User: The target is a DUF7674 domain-containing protein from Paenibacillus: MTHLQEEWEHLMLARLEDRFPVFDHVYELDDDLVYVRYGGFGSFVQAVIHLATHGSEIEDSLHIQIIKSAYTDRRRLEQELRRIFQFVEELFQDSDERTRDILNCCIFEALMGSKTAEKVLFQYVSAEIAAYYKSIHW

The starting antibody Fv, numbered sequentially along each chain, is: VH: EVQLVESGGGLVQPGGSLRLSCAASGFEVLVYKMHWVRQAPGKGLEWVAAINSLKGNTYYADSVKGRFTISADTSKNTAYLQMNSLRAEDTAVYYCSRLGSRRGLDVWGQGTLVTVSS VL: DIQMTQSPSSLSASVGDRVTITCRASQDIRNRLAWYQQKPGKAPKLLIYSRGYLESGVPSRFSGSRSGTDFTLTISSLQPEDFATYYCQQYLSYPFTFGQGTKVEIK

The two are predicted to dock like this:
């Protein structure tokens, strides 16, 4: 059953705040627009990957500087990456076309153009999702 | 099992000091903004203080500014309210709560009573 | 500071009545308005956040709405368990502020 637009928007926002409190409390926005919020989530995914692959040796944005305090060791970063890509799996399995559009335009697009980010993506997701990602970036 | 448990309330003389504790479980006080709200007997809710441990910010109501200090020990997952120069009008049940960015104060403890009297 | 003016301060109603409580912000608070229910001797409980979303487990007879800086909590069919005091609260900017409260009594 396809949810009404307002209900779908609320459910999508609730999924982010329930699953990713570090994202929710650092990437604060004054509005509840789903595409804006998920665009911010794409930036958060980039930031977690950056910390996991580069550490703190590169000059960091204000958001990256803040989230470092929540990820004080490697284990916490790896746990967050697993949560991120389990969430990607859930979005991928959702039959709603609007949810698939969010996954493509806000999360996958944020990783596009970075070989390091794509390597991490392929490390964590199923072969099915990896194939799908490659099919949309042809 | 998100839970908040306040402690440290009691009877104290005017001008005295007291420290309240708020032990959190099921989430991290580092990540969630932590708040104190008080309620004088038979009165409404009054916001008292907040701490954002991620960004290192604290905020206070004018009625307590300079006398109260909110803090957190993230290794103990506990927020604190240090109350100095206590007055009779500070007599209240003190609640600890957490803030979600979209959600207001979504989890509350059961409160701890502070009585300021001679 | 943002002042929240809540009315009425108390009301009496019968089971099944439609109850409306209003809250006016002294300036724009966007949708950063929450409603809390407090029963005697208990901590407050979040009912509604972002002006109109129900917290998990809150019955659908509760609803919230906004017109500019005026916010409304509605209970569509009052039940005996709805005897409580209700507070609005803005959480846009510090200091966070509550309305004065509305005590709902069952006739």
């Amino acid at each position: 059953m396809t949810h009404l637009q307002e209900e779908w928007e609320h459910l999508m926002l609730a999924r982010l705040e329930d699953r990713f409190p570090v994202f929710d409390h650092v990437y604060e926005l004054d509005d509840d627009l789903v595409y804006v919020r998920y665009g911010g989530f794409g930036s958060f995914v980039q930031a977690v990957i950056h910390l996991a692959t580069h550490g703190s040796e590169i000059e960091d944005s204000l958001h990256i500087q803040i989230i470092k305090s929540a990820y004080t060791d490697r284990r916490r970063l790896e746990q967050e990456l697993r949560r991120i890509f389990q969430f990607v799996e859930e979005l991928f399995q959702d039959s709603d076309e609007r949810t698939r559009d969010i996954l493509n335009c806000c999360i996958f697009e944020a990783l596009m153009g970075s070989k390091t980010a794509e390597k991490v993506l392929f490390q964590y997701v199923s072969a099915e999702i990896a194939a799908y990602y490659k099919s949309i970036h042809w | 099992e998100v839970q908040l448990v306040e402690s440290g309330g009691g009877l104290v003389q005017p001008g005295g000091s007291l420290r309240l504790s708020c032990a959190a479980s099921g989430f991290e006080v580092l990540v969630y903004k932590m708040h104190w709200v008080r309620q004088a007997p038979g009165k409404g809710l009054e916001w008292v203080a907040a701490i954002n441990s991620l960004k290192g910010n604290t905020y206070y109501a004018d009625s307590v500014k300079g006398r109260f200090t909110i803090s957190a020990d993230t290794s103990k997952n506990t927020a604190y309210l240090q109350m100095n120069s206590l007055r009779a009008e500070d007599t209240a049940v003190y609640y600890c709560s957490r803030l979600g960015s979209r959600r207001g104060l979504d989890v509350w403890g059961q409160g701890t009573l502070v009585t300021v009297s001679s | 500071d943002i002042q929240m003016t809540q009315s009425p301060s108390s009301l009496s109603a019968s089971v099944g009545d439609r109850v409306t409580i209003t809250c006016r912000a002294s300036q724009d608070i966007r949708n950063r308005l929450a409603w809390y229910q407090q029963k005697p001797g208990k901590a407050p409980k979040l009912l509604i956040y972002s002006r109109g979303y129900l917290e998990s487990g809150v019955p659908s007879r509760f609803s919230g709405s906004r017109s500019g800086t005026d916010f409304t909590l509605t209970i569509s069919s009052l039940q005996p368990e709805d005897f409580a005091t209700y507070y609005c609260q803005q959480y846009l900017s510090y200091p966070f502020t509550f309305g004065q409260g509305t005590k709902v009594e069952i006739k």

Model: Every structure and binding effect described here is a computational prediction, not a measurement.

User: Suppose someone swaps in H:R102M. Is that an upgrade for binding?

Model: No, a predicted downgrade. In CDR-H3, H:Arg102 rests against Leu13 and forms a salt bridge with Glu17 (residues without an H: or L: prefix are the target's). Methionine keeps the Leu13 contact but offers Glu17 only a backbone hydrogen bond, and H:Arg103 loses its bridge to Glu17 too. This acidic patch seems to favor a positive partner.

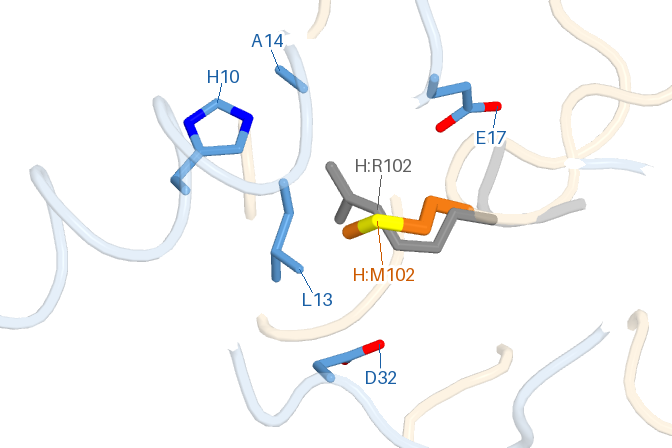
H:R102M near Leu13 and Glu17, with the old side chain gray, the new one orange and target residues blue. Throughout, dashed lines are the polar contacts of just the one model drawn; the text follows the consensus of the predictions, so the two can differ.

User: Suppose H:L30P/L:R30S/L:Y53R is introduced. What happens to binding?

Model: It probably weakens sharply. In the template, the best design so far, H:Leu30 grazes Ser69 and Ala70, L:Arg30 lies against Asp30, and L:Tyr53 against His10. The variant cannot be placed reliably on the target, so its contacts are unknown and no single substitution can be blamed.

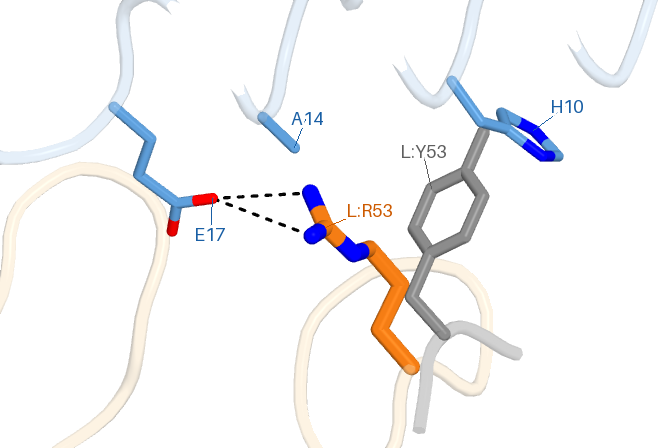
L:Y53R with target His10, Ala14 and Glu17.

User: Gain, loss or no change from H:L30Q/H:G100H/L:R32M?

Model: A large predicted loss. H:Leu30 and H:Gly100 make only faint contact beforehand, whereas L:Arg32 in CDR-L1 bridges to Asp32 and hydrogen-bonds to the Leu29 backbone. Methionine's side chain can do neither, but with no dependable model of the complex, that cause is only a guess.

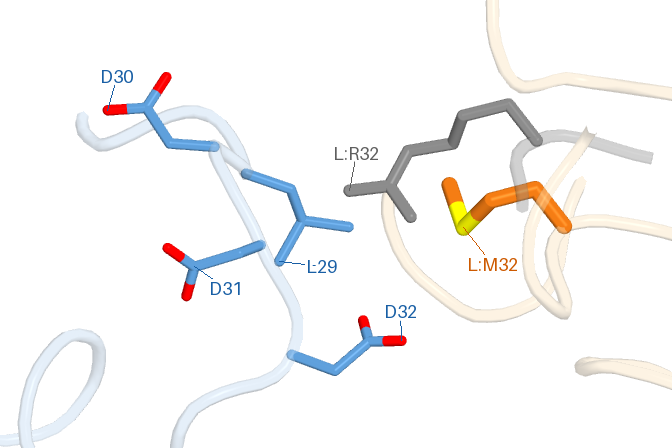
L:R32M beside the target loop from Leu29 to Asp32.

User: Rate L:G52K as positive, negative or null for affinity.

Model: Positive, most likely. L:Gly52 in CDR-L2 has no lasting contact with the target. Lysine's long, positively charged side chain reaches Glu6, and the resulting salt bridge plausibly explains the gain. This becomes the template.

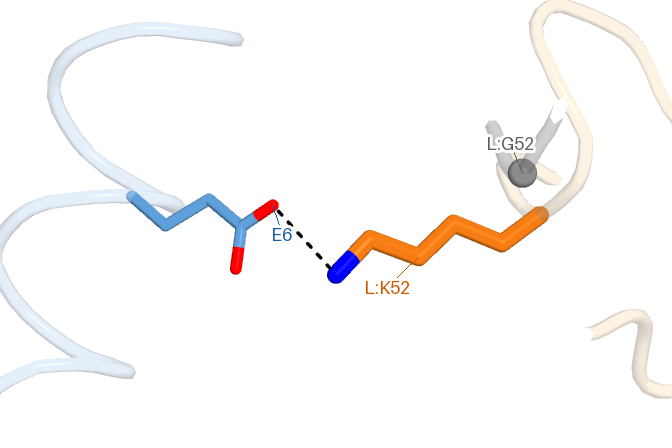
L:G52K with target Glu6.

User: Real talk, is H:L54A bad news for binding?

Model: Yes, predicted binding suffers. H:Leu54 in CDR-H2 nestles against His25 and Ile66, while alanine retains only Ile66. H:Leu30 picks up Ser69, but that apparently cannot make up for the smaller nonpolar surface.

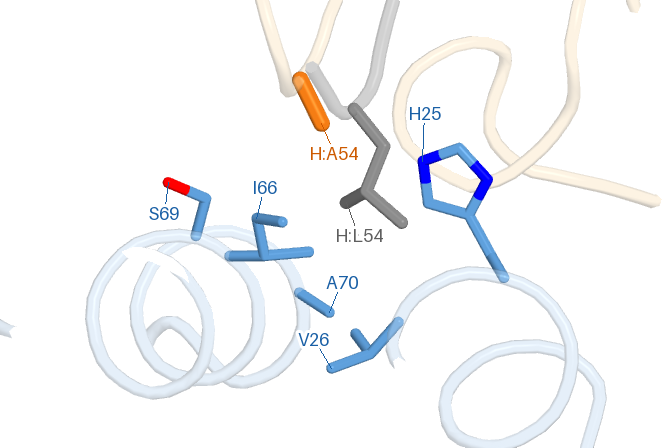
H:L54A among target His25, Val26, Ile66 and Ala70.

User: Would swapping in H:G100L be an upgrade?

Model: No, the models call it a downgrade. Glycine here makes no consistent contact, while leucine leans on Glu17. Other heavy-chain residues shift, gaining contacts with Val22 and His25, but H:Val31 leaves His25, H:Leu54 leaves Ile66, and H:Arg102 loses its hydrogen bond to the His10 backbone. This mixed exchange gives no clear explanation.

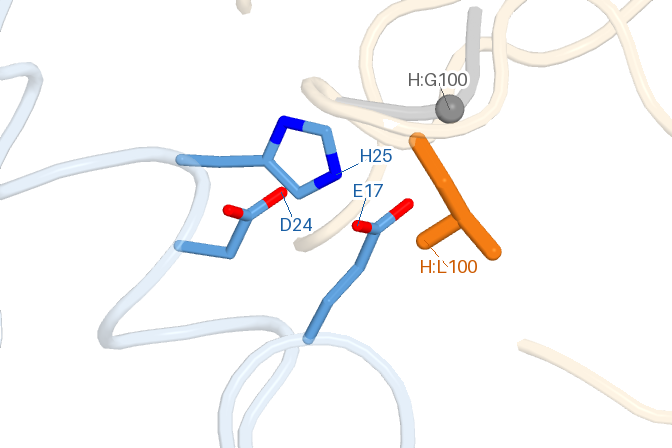
H:G100L with target Glu17, Asp24 and His25.

User: What happens to binding if H:L30F/H:K33R/L:Y53L goes in?

Model: It is expected to fall steeply. The template has H:Leu30 against Ala70, H:Lys33 paired with Glu28, and L:Tyr53 against His10. No trustworthy binding pose emerges for the variant, so the damage cannot be traced.

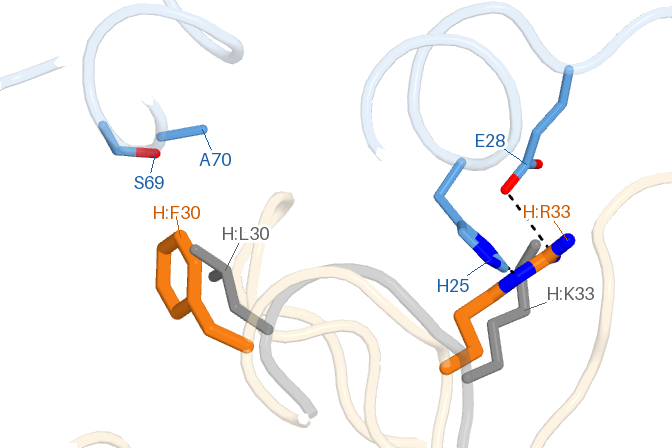
H:K33R and H:L30F with target His25, Glu28, Ser69 and Ala70.

User: L:K52G/L:Y53V: gain, loss or no change?

Model: A computed loss. Returning to glycine removes the Glu6 salt bridge, and the short valine loses tyrosine's contact with His10. Among several heavy-chain shifts, H:Arg102 moves close to the like-charged Arg37. The reversal fits lysine's earlier benefit, though valine's share is not isolated.

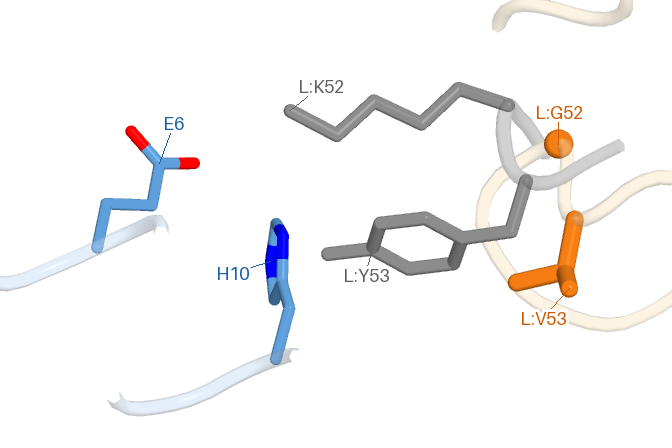
L:Y53V and L:K52G with target Glu6 and His10.

User: Is H:N52F/L:K52R positive, negative or null for affinity?

Model: Null, most likely. In CDR-H2, H:Asn52 only brushes Glu28, whereas phenylalanine settles against His25. On the light chain, arginine keeps the charge but hardly reaches Glu6, losing lysine's salt bridge. A gain and a loss may be cancelling, and the template stays.

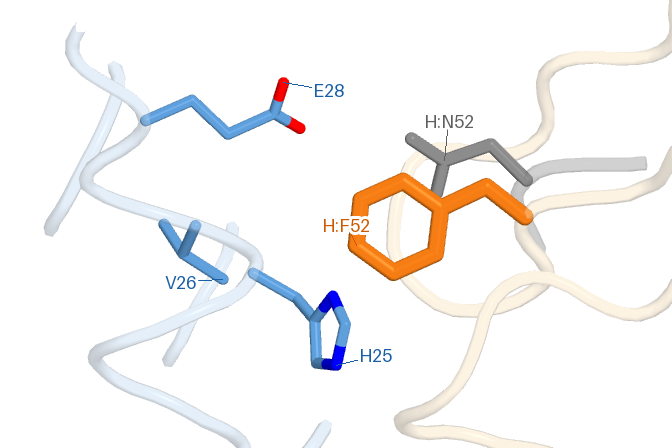
H:N52F with target His25, Val26 and Glu28.

User: Is H:N52S/H:G100L/H:S101T bad news for binding?

Model: No, good news: predicted binding rises. H:Ser52 trades asparagine's slight touch on Glu28 for a hydrogen bond to His25. H:Thr101 keeps serine's hydrogen bond to Asp24 and adds backbone bonding there, while H:Leu100 merely skims Glu17 and Asp24. Since leucine alone is unfavorable, the benefit probably comes from its companions or from the combination. All three enter the template.

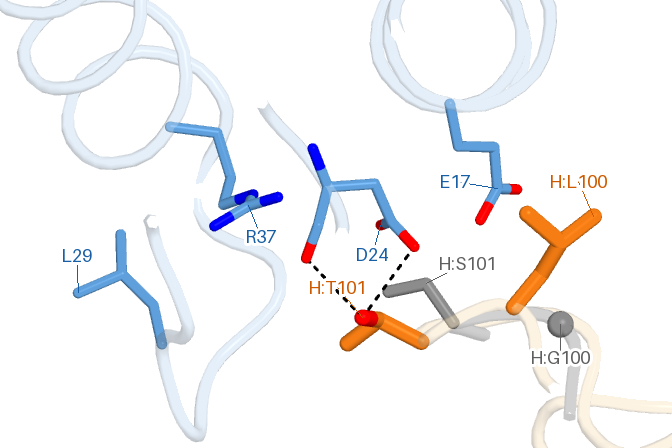
H:S101T and H:G100L near target Glu17 and Asp24.

User: Suppose someone swaps in H:T101S/L:R51Y. An upgrade?

Model: No, more of a wash in the predictions. Serine still hydrogen-bonds to Asp24, though less extensively, and tyrosine gives up L:Arg51's salt bridge with Glu6. New hydrogen bonds from H:Lys55 to the Val26 backbone and from L:Asn31 to Asp32 may compensate. The template is unchanged.

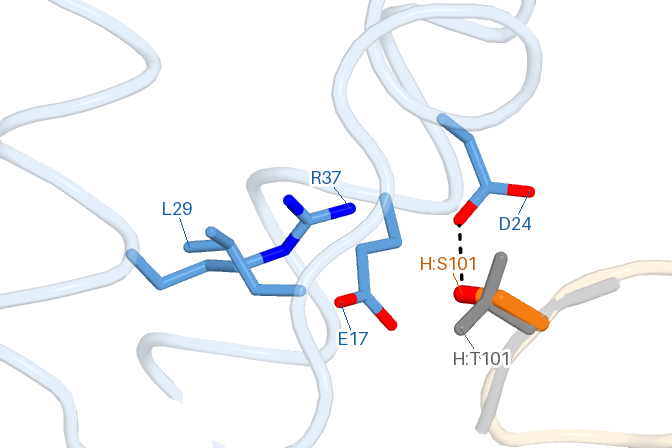
H:T101S with target Glu17, Asp24, Leu29 and Arg37.

User: Suppose H:L30F is introduced by itself. What happens to binding?

Model: It probably weakens. H:Leu30 in CDR-H1 sits loosely by His25, Ser69, Ala70 and Arg76, and phenylalanine presses more firmly on Ser69 and Ala70. The contacts do not explain the decline, though a rigid ring may fit poorly against this helix.

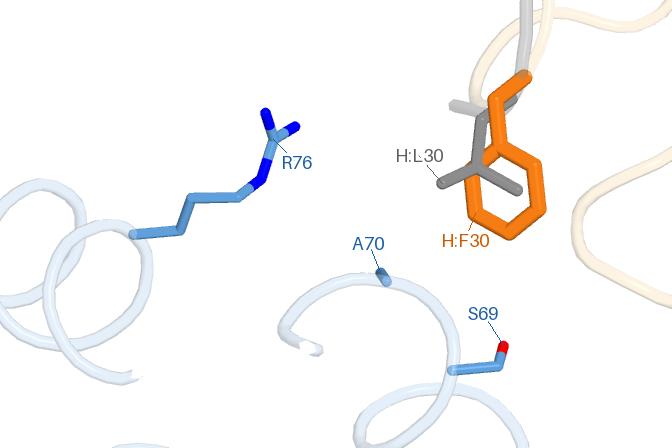
H:L30F with target Ser69, Ala70 and Arg76.

User: Gain, loss or no change from H:L30N/H:L54W/H:K55R?

Model: A heavy loss, as modelled. H:Leu54 now lies among Val22, His25, Val26 and Ala70, and tryptophan gives up both valines while reaching Ile66. H:Arg55 rests on Leu62 in place of lysine's salt bridge with Glu28, and H:Asn30 keeps just a faint touch on His25. The bulky indole may displace the loop, but the three effects cannot be separated.

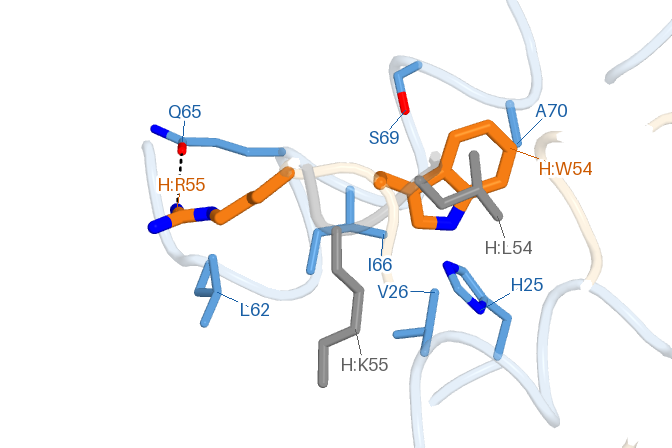
H:L54W and H:K55R near target His25, Val26, Leu62 and Ile66.

User: Rate H:R102G for affinity: positive, negative or null?

Model: Negative, most likely. In this template H:Arg102 hydrogen-bonds to His10, lies along Leu13, and pairs with Glu17 and Asp32. Glycine is left with fleeting contact to Glu17 and Asp24. Together with the methionine result, this suggests that length alone is insufficient and the charged tip matters.

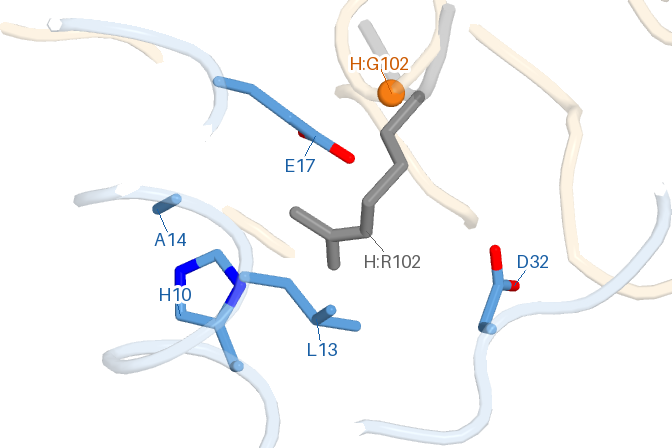
H:R102G with target His10, Leu13, Glu17 and Asp32.

User: Real talk, is H:K33D bad news?

Model: Yes, computed binding suffers badly. H:Lys33 in CDR-H1 lies against His25 and bridges to Glu28. Aspartate scarcely reaches His25 and puts a negative charge where Glu28 had a positive partner, likely trading attraction for repulsion. H:Ser52 also loses its hydrogen bond to His25.

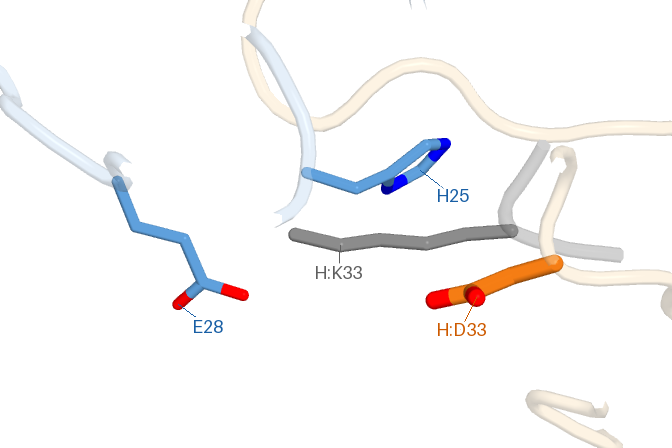
H:K33D with target His25 and Glu28.

User: Would H:L54F be an upgrade for binding?

Model: No, a major predicted downgrade. Phenylalanine keeps leucine's partners, Val22, His25, Val26 and Ala70, and adds Ile66. However, H:Lys55 loses its salt bridge with Glu28, and H:Thr101 its hydrogen bond to the Asp24 backbone. With alanine also unfavorable, the site seems to suit a mid-sized side chain, with a ring perhaps pushing its neighbor out of position.

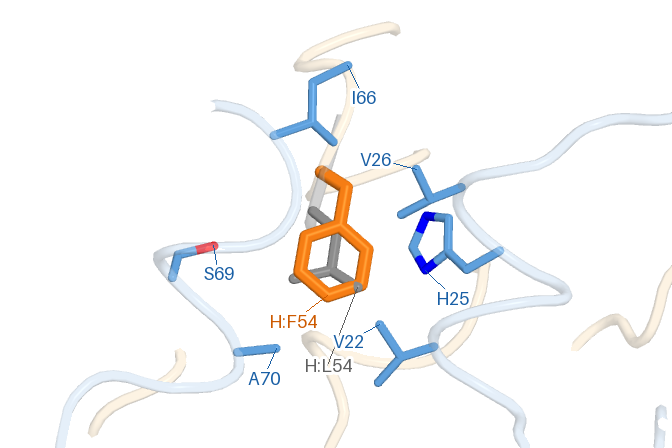
H:L54F among target Val22, His25, Val26, Ile66 and Ala70.

User: What happens to binding if H:V31E/H:K55R is introduced?

Model: It likely improves. In CDR-H1, H:Glu31 preserves valine's contacts with Pro21, Val22 and His25 and adds a salt bridge to Arg76. H:Arg55 keeps the Glu28 bridge, hydrogen-bonds to the Val26 backbone, and lies against Val26 and Ile66. Arginine misses Glu28 in the earlier tryptophan variant, so its fit may depend on its neighbors. Neither substitution can take sole credit, and both are carried forward.

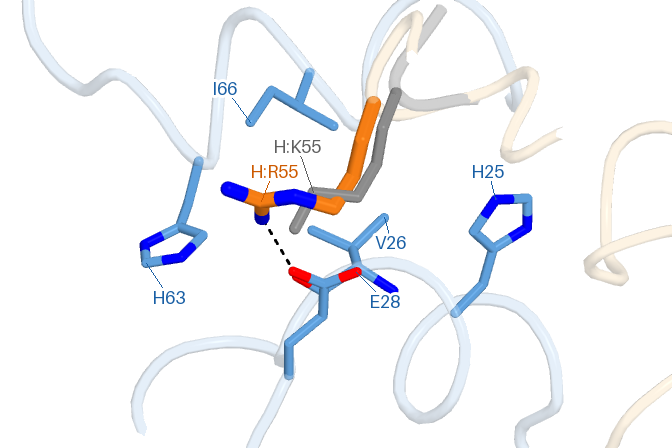
H:K55R with target Val26, Glu28 and Ile66.

User: Which design is best overall?

Model: The one carrying H:V31E/H:N52S/H:K55R/H:G100L/H:S101T/L:G52K, which has a confidently modelled interface and is predicted to bind far better than the start.

Its sequence is: VH: EVQLVESGGGLVQPGGSLRLSCAASGFEVLEYKMHWVRQAPGKGLEWVAAISSLRGNTYYADSVKGRFTISADTSKNTAYLQMNSLRAEDTAVYYCSRLLTRRGLDVWGQGTLVTVSS VL: DIQMTQSPSSLSASVGDRVTITCRASQDIRNRLAWYQQKPGKAPKLLIYSRKYLESGVPSRFSGSRSGTDFTLTISSLQPEDFATYYCQQYLSYPFTFGQGTKVEIK

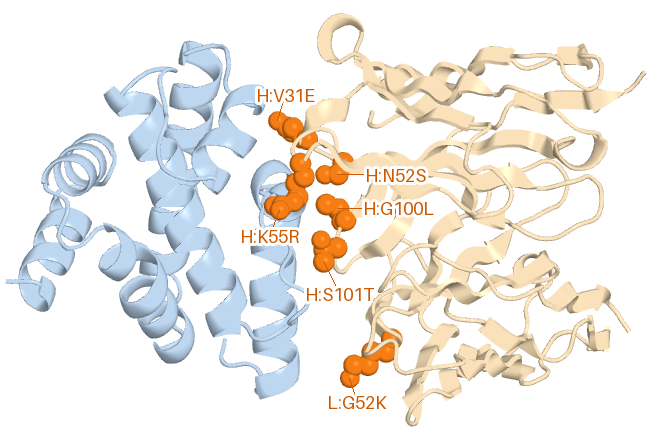
The final complex, with the target pale blue, the binder pale orange and side chains that differ from the start as orange spheres.

User: What does this target want from a binder?

Model: The predictions favor positive side chains facing its acidic surface: H:Lys33 and H:Arg55 at Glu28, H:Arg102 by Glu17, H:Arg103 at Asp18, L:Arg32 at Asp32, and L:Lys52 at Glu6. Single substitutions support H:Lys33, H:Arg102 and L:Lys52 most directly. The basic Arg76 is the exception, pairing with H:Glu31.

Around His25, the models favor a close fit, with a mid-sized aliphatic H:Leu54 among Val22, Val26 and Ala70, and H:Leu30 alongside. Small hydroxyl side chains at H:52 and H:101 hydrogen-bond to His25 and Asp24, and L:Tyr53 covers His10, though these rest on combined substitutions.

The predictions argue against an acid at H:33, removing the charge at H:102, shrinking H:54, and aromatic rings at H:30 or H:54. Extra packing does not appear to pay when it costs a salt bridge to Glu28.